The target is an HTH LytTR-type domain-containing protein from Bacillota.

Target sequence: MKVEIQKVNSYEEEQALLRVVKVTESVQTAVNALENSDPAITARSNGETLLCPIDKIYYIESVDKRTFVYTKDNCLEVQYRLYELENTLSRNFFRAAKAMIINMRKIKSVRAELNGRMTAELLNGERVIIARTYVKELKERLGL

Starting binder: MSPLAEFAFYPFRDILERVRRGDDDDDDEDPEEIFSDLLSRMAVRFARQGISSSEFERLASEMIRAFEEAKRQ

This is the structural model for those sequences.
Amino acid sequence: MKVEIQKVNSYEEEQALLRVVKVTESVQTAVNALENSDPAITARSNGETLLCPIDKIYYIESVDKRTFVYTKDNCLEVQYRLYELENTLSRNFFRAAKAMIINMRKIKSVRAELNGRMTAELLNGERVIIARTYVKELKERLGL
Amino acid sequence: MSPLAEFAFYPFRDILERVRRGDDDDDDEDPEEIFSDLLSRMAVRFARQGISSSEFERLASEMIRAFEEAKRQ
């Protein structure tokens, strides 16, 4: 079987097409592996290596050149710069500040602030600030 | 101390190291705002984990003291 692999820029663009004469057991095994794949990134926590499913990420913060991924209940360090994550994660991940990316699927509500910023309340009750320079784009994405 | 409290310390350590160096990044990276935001997010996480407000206030007081000390160095 001839196989070609093409790099895409986001997980939302990933797809597979199998052109076969017959669906054999080996072909079905490959299909099952592909359909059960959950995109994840490698993270570290307290000397341990973990796999963090991307759909569990609420927001991402950079502090002193280190990148921290926040899930519902955990904070994990990843070995990626914010711009790398911005380029490879789905378009649901939005740059909310110089040092922060939020997952828009985890936003419960947004509120305008008097200083030109916005606050996003996330599904876990946490609040994240959208810096002034990013507010216009967020409003555009939310249809505000 | 819960595992969640341990994980929060890594970003806090980086905030302290930044303040001690006196890094002159732009206005959008004010370390006092970053620290205040971290405390607010920790308060929500601790409440969801059933950690008492007195335990959170004790930890927050220790973090505030360390932050203020780092500003003086």

All structures and binding effects here are model predictions, not experimental findings.

Step 1. With Y10L, D14Y, R18Y and Q49I, the binder's predicted affinity stays about where it was. Position 10 gives up a hydrogen bond to target N46, and position 14 a salt bridge to target R66, but both still lie against target F68. New packing, including binder Y18 against target D64, may offset the losses. The starting binder remains the template, the best design so far, on which each step builds.

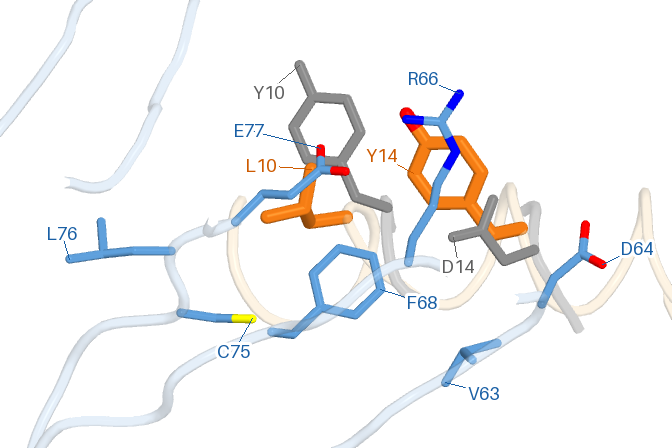
D14Y and Y10L near target V63, R66, F68 and C75, with old side chains gray, new ones orange and target residues blue. The close-ups each come from a single predicted structure, whose polar contacts are dashed; the discussion ignores those that don't recur across predictions.

Step 2. If S54E were made, predicted binding would probably be untouched. Neither side chain reaches the target steadily from helix 4. The binder shifts, and its Y10 hydrogen bond moves from target N46 to R66, for no evident reason. The mutation is dropped.

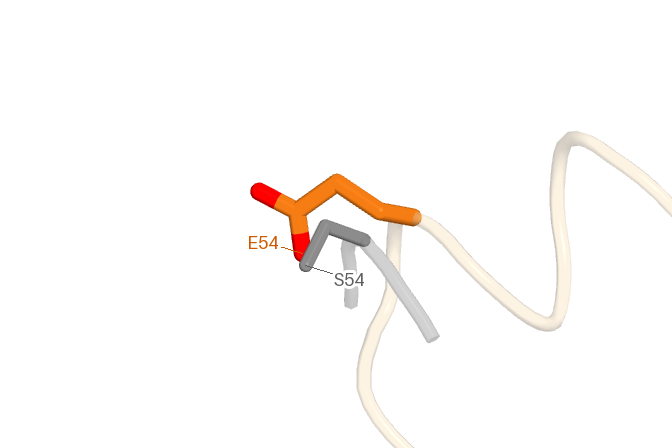
S54E, with no target residue close enough to draw.

Step 3. Carrying R41K, the binder is expected to attach less firmly. In helix 3, R41 rests against target Y59, hydrogen-bonds to it and forms a salt bridge with target E61. With lysine, the binder cannot be placed reliably. The charge is the same, so arginine's reach and flat, hydrogen-bonding head probably matter. R41 stays.

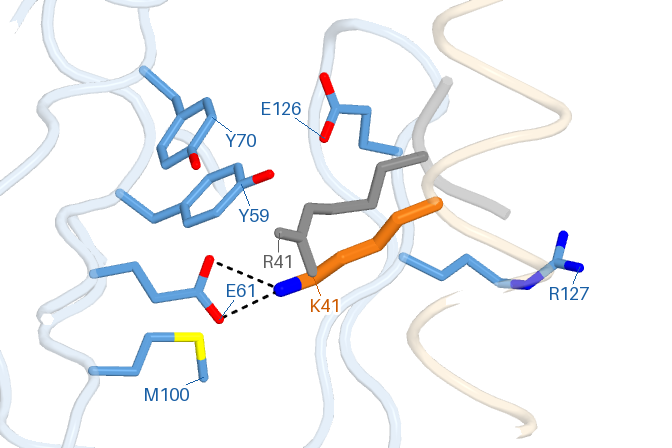
R41K near target Y59, E61 and Y70.

Step 4. The prediction for R13E is strongly affinity-enhancing. R13, in helix 2, holds a positive charge near target R66. E13 has no lasting contact, so the gain likely comes from relieving repulsion. Nearby, binder Y10 moves from target N46 and F68 to Y70 and C75, and binder F9 settles against target N46. This design becomes the template.

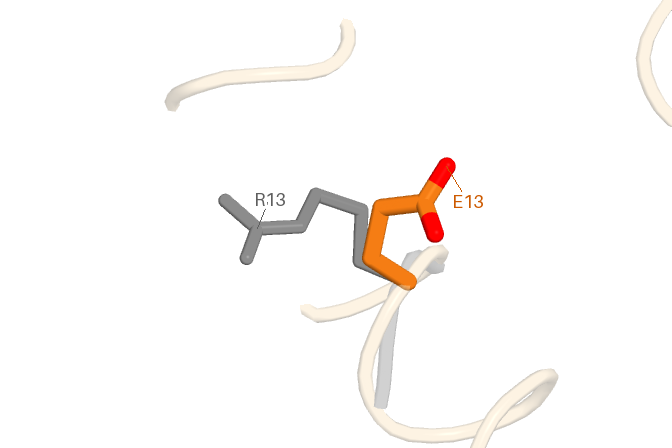
R13E, with no target residue within drawing range.

Step 5. With P3Q, predicted affinity falls sharply. P3, in helix 1, has no stable target contact, and glutamine only grazes target N74, which explains little. Indirect changes may contribute: binder Y10 returns to target F68, binder F9 leaves target N46, and binder D14 approaches the like-charged target D64. The template keeps P3.

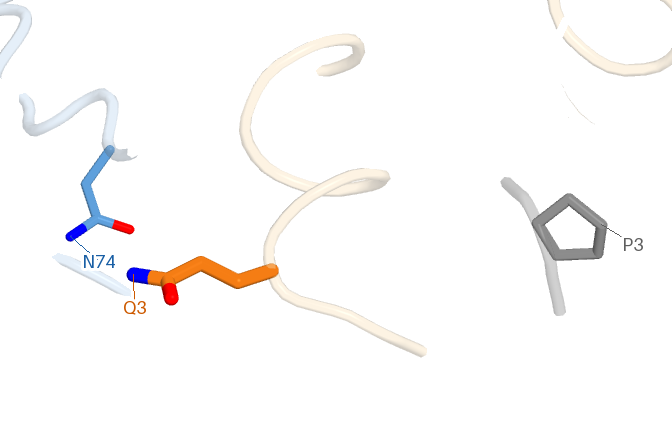
P3Q near target N74, with the old binder laid onto the new pose.

Step 6. If D14A were made, modelled binding would probably improve. This helix 2 position loses its salt bridge to target R66 but still touches target V63 and F68, while binder E13 takes over the pairing with R66. A small nonpolar side chain plausibly suits that hydrophobic patch better than a carboxylate, which is costly to remove from water. D14A joins the template.

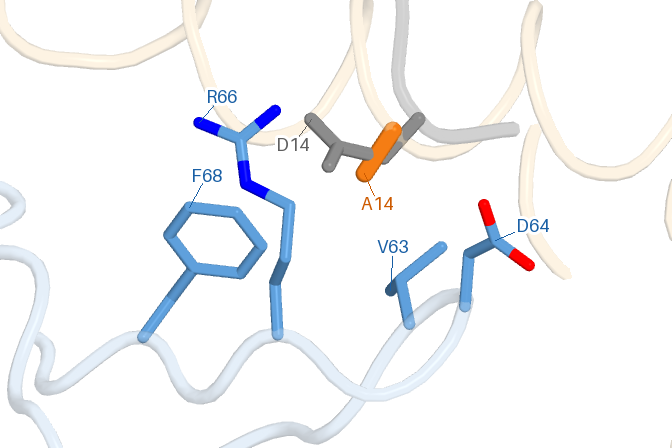
D14A near target V63, D64, R66 and F68.

Step 7. Carrying F7I, R18L, E29F and E33Q, the binder is predicted to attach about as firmly. Position 7 loses contact with target Y70 and position 33 its salt bridge to target R117. Binder L18 lies against target D64 as arginine does, and binder F29 finds no partner. The lost contacts appear dispensable in this combination, which is not kept.

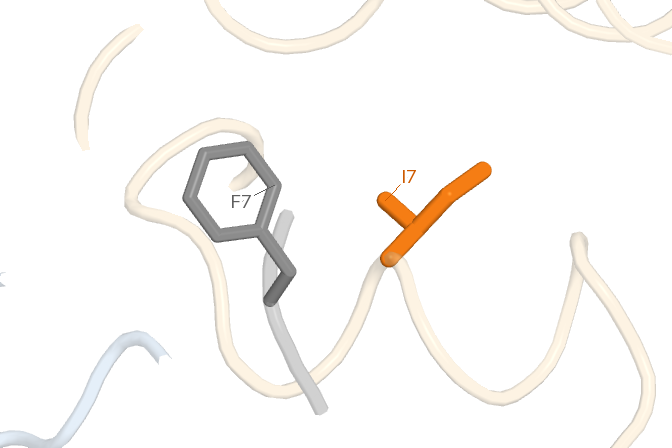
F7I, with the old binder laid onto the new pose and no target residue close enough to draw.

Step 8. R45L is computed to be affinity-reducing. From helix 3, R45 hydrogen-bonds to the backbone of target T71, K72 and D73 and forms a salt bridge with target E126. Leucine can do neither and merely brushes D73, which likely explains the loss. R45 stays.

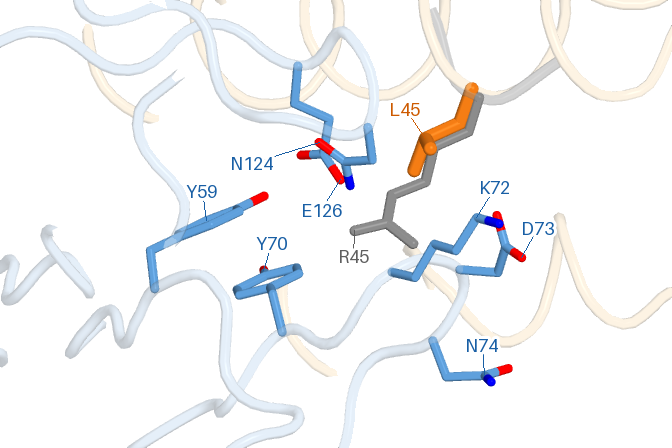
R45L near target Y70, K72, D73 and E126.

Step 9. With Q49M, predicted affinity holds about level. Q49, in helix 3, only skims target D73, and methionine makes no regular contact, so little seems to be at stake. The template is unchanged.

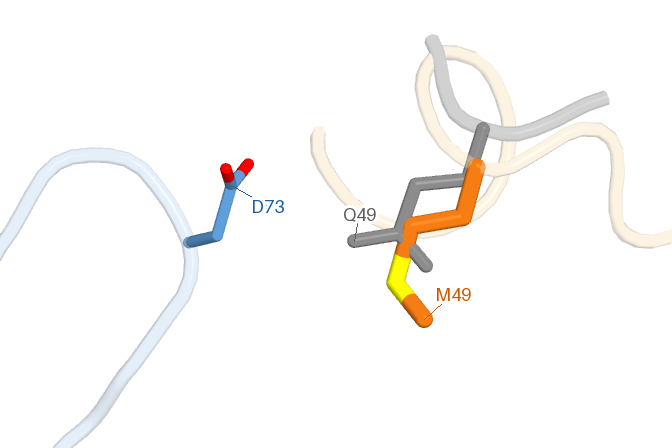
Q49M near target D73.

Step 10. If Y10G were made, binding would be expected to change little. This loop tyrosine leans on target F68, whereas glycine hardly reaches target F68 or R66. The ring apparently adds little overall, but the template retains it.

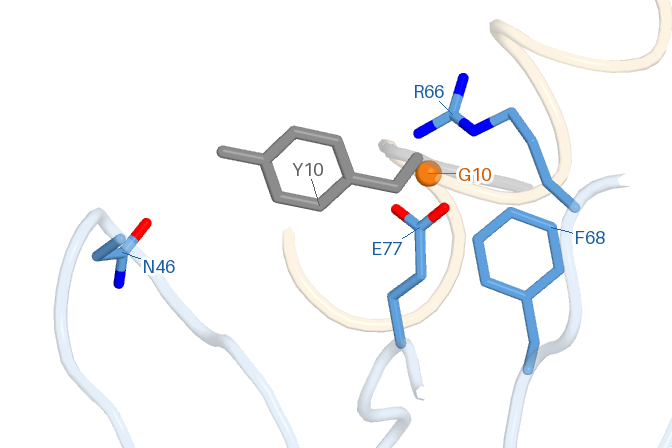
Y10G near target N46, R66 and F68.

Step 11. Carrying E17H, the binder attaches with similar firmness in the model. Histidine turns a glancing contact between helix 2 and target D64 into a hydrogen bond. That bond may do little more than replace bonds to water. E17H is set aside.

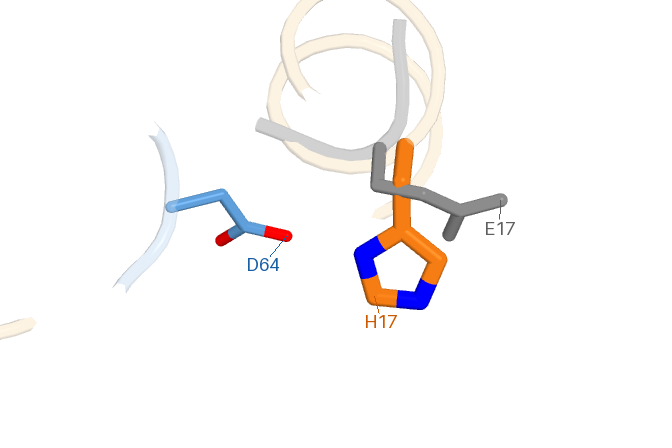
E17H near target D64.

Step 12. The prediction for F7I, V44T, R48N and A66Q together is affinity-enhancing. In helix 3, T44 sits against target G125 and E126 as valine does, adding a hydroxyl that may suit this polar surface. Binder N48 keeps a hydrogen bond to the backbone of target N124, but loses one to the target K72 backbone and the salt bridge to target D73. Binder I7 leaves target Y70, which binder R45 now touches as it lets go of D73. Position 66, in helix 4, stays out of contact. No single mutation can be credited, and all four enter the template.

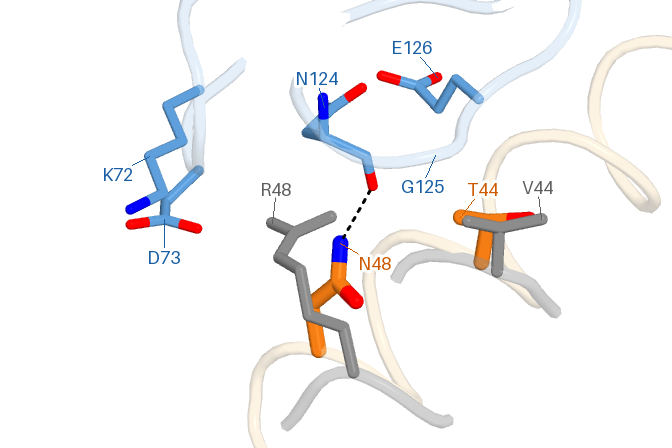
V44T and R48N near target K72, D73, N124, G125 and E126.

Step 13. With I34V, computed affinity stays about where it was. Both side chains make only marginal contact from helix 3 with target E61 and V63. The salt bridge from binder E13 to target R66, lost in step 12, returns without evident benefit. I34 stays.

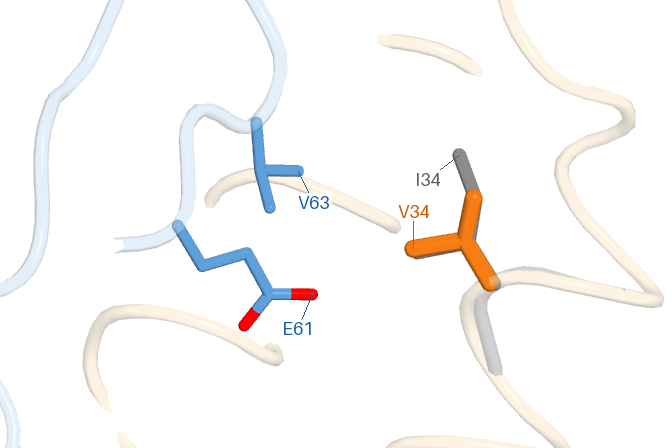
I34V near target E61 and V63.

Step 14. If P11I were made, predicted binding would be severely compromised. P11, at the start of helix 2, fits against target V63 and F68, while isoleucine keeps only V63. The binder shifts, pulling its A14 off that patch and its R18 off target D64. Proline's compact, rigid ring probably helps seat the helix, and the template keeps it.

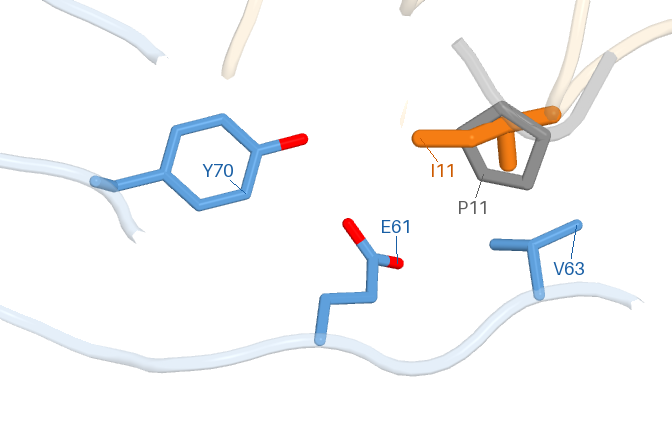
P11I near target E61, V63 and Y70, with the old binder laid onto the new pose.

Step 15. Carrying P3Q, F9K, E17A and R18S, the binder is expected to hold about as firmly. Its Q3 and K9 lack stable contacts, while A17 still grazes target D64 and S18 still rests against it. The harm from P3Q in step 5 therefore seems to depend on the surrounding sequence. None is kept.

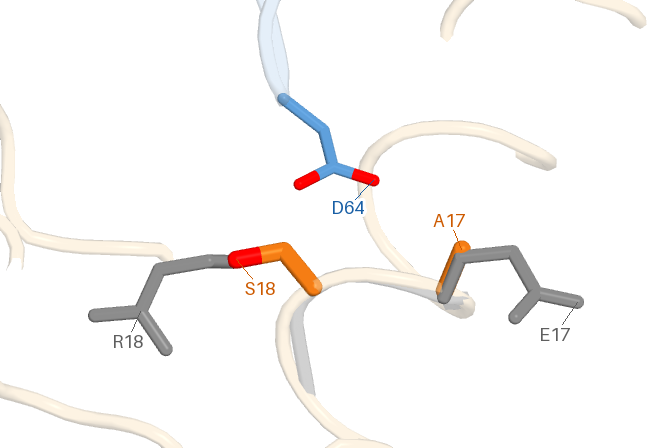
R18S and E17A near target D64.

Step 16. D26V is predicted to be affinity-neutral. The loop aspartate has only a faint contact with target K98, so valine presumably gives up little by losing it. The template is unchanged.

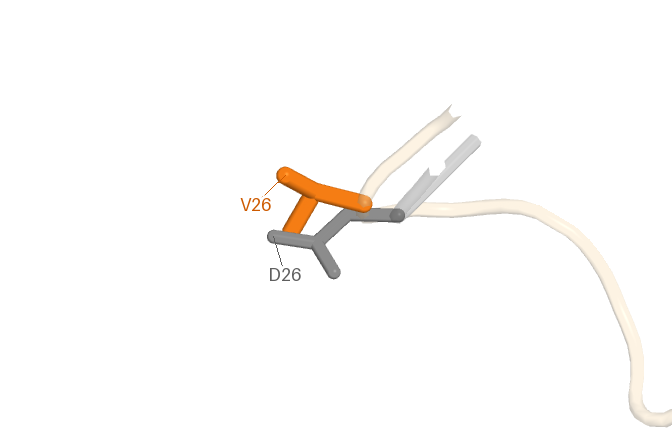
D26V, with no target residue near enough to show.

Step 17. With F9K, D25Y, E29F and I34V, modelled affinity hardly moves. The new loop aromatics find no target surface, binder K9 loses only light contacts, and binder V34 just skims target E61. These positions seem peripheral, and the mutations are dropped.

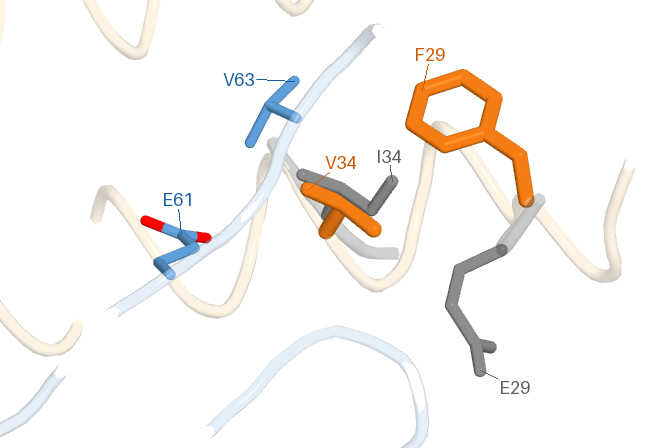
I34V and E29F, with target E61 and V63.

Step 18. If F9W, A14G, D27E and E33V were made, predicted binding would probably suffer. Without its methyl group, position 14 no longer fits against target V63 and F68. Positions 27 and 33 lose salt bridges to target K98 and R117, respectively, and binder W9 makes no lasting contact. These losses may add up, but their shares cannot be separated. The template stands.

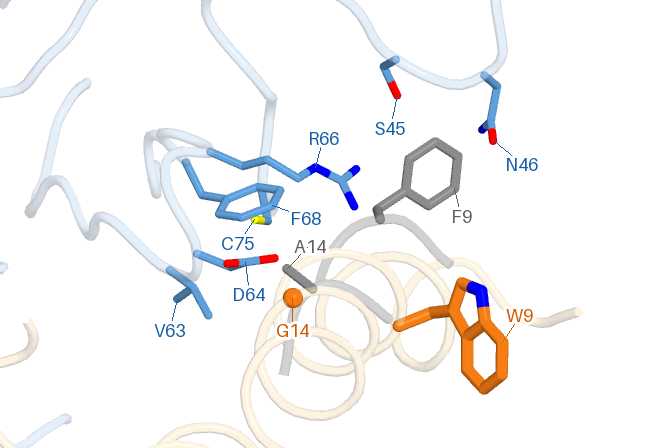
A14G and F9W, with target N46, V63, R66 and F68.

Step 19. Carrying D26Q, D27K, E33K and R45T, the binder is predicted to attach far less firmly. No reliable bound structure emerges, so any explanation rests on the old contacts. Lysines at 27 and 33 would face the positive target K98 and R117, and threonine is probably too short to replace the bonds from R45 to target T71, K72 and E126. None is carried forward.

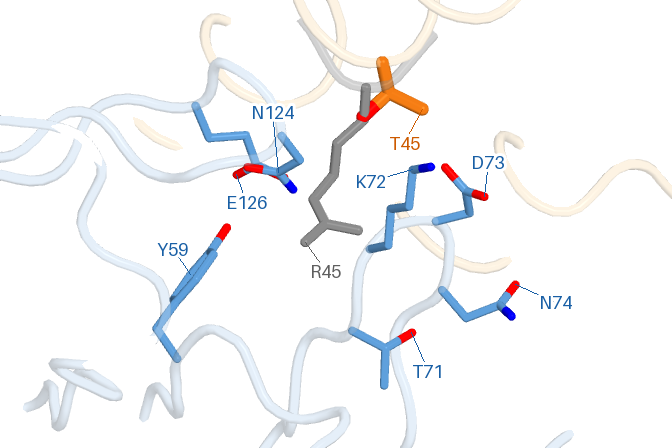
R45T near target T71, K72, D73 and E126.

The best design is the template from step 12, carrying F7I, R13E, D14A, V44T, R48N and A66Q. It is predicted to bind far better than the starting binder, with a confidently modelled interface.

Final binder: MSPLAEIAFYPFEAILERVRRGDDDDDDEDPEEIFSDLLSRMATRFANQGISSSEFERLASEMIRQFEEAKRQ

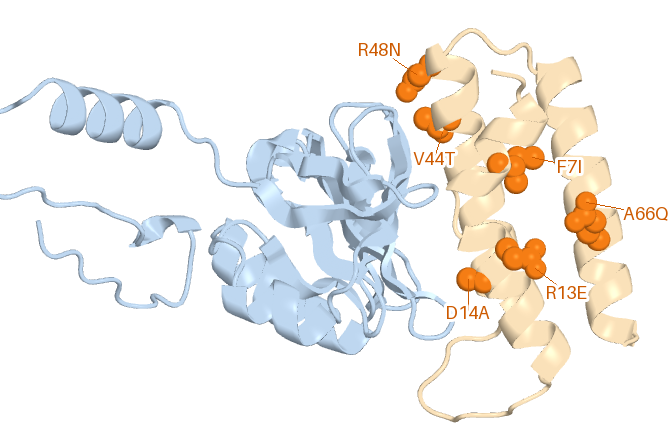
The final complex, with the target pale blue, the binder pale orange and side chains that differ from the start as orange spheres.

The predictions favor a binder that meets this target with two helices. Helix 3 calls for arginine at 41, facing target Y59, E61 and Y70, and at 45, reaching target E126 and the backbone of T71 and K72. Threonine at 44 and asparagine at 48 fit along target N124 to E126, though they are supported only as part of a group. Helix 2 does best with compact nonpolar residues, proline at 11 and alanine at 14, against target V63 and F68, and with glutamate rather than arginine at 13, near target R66.

Around these, binder R21, D27 and E33 pair with target D64, K98 and R117, respectively, although R21 is untested and the E33 pairing appears dispensable. Binder positions 10, 17, 26, 34, 49 and 54 tolerate the single mutations tried. The predictions argue against shortening either key arginine, replacing P11 with a bulkier residue, returning an acid to position 14, or placing positive charge opposite the target's basic residues.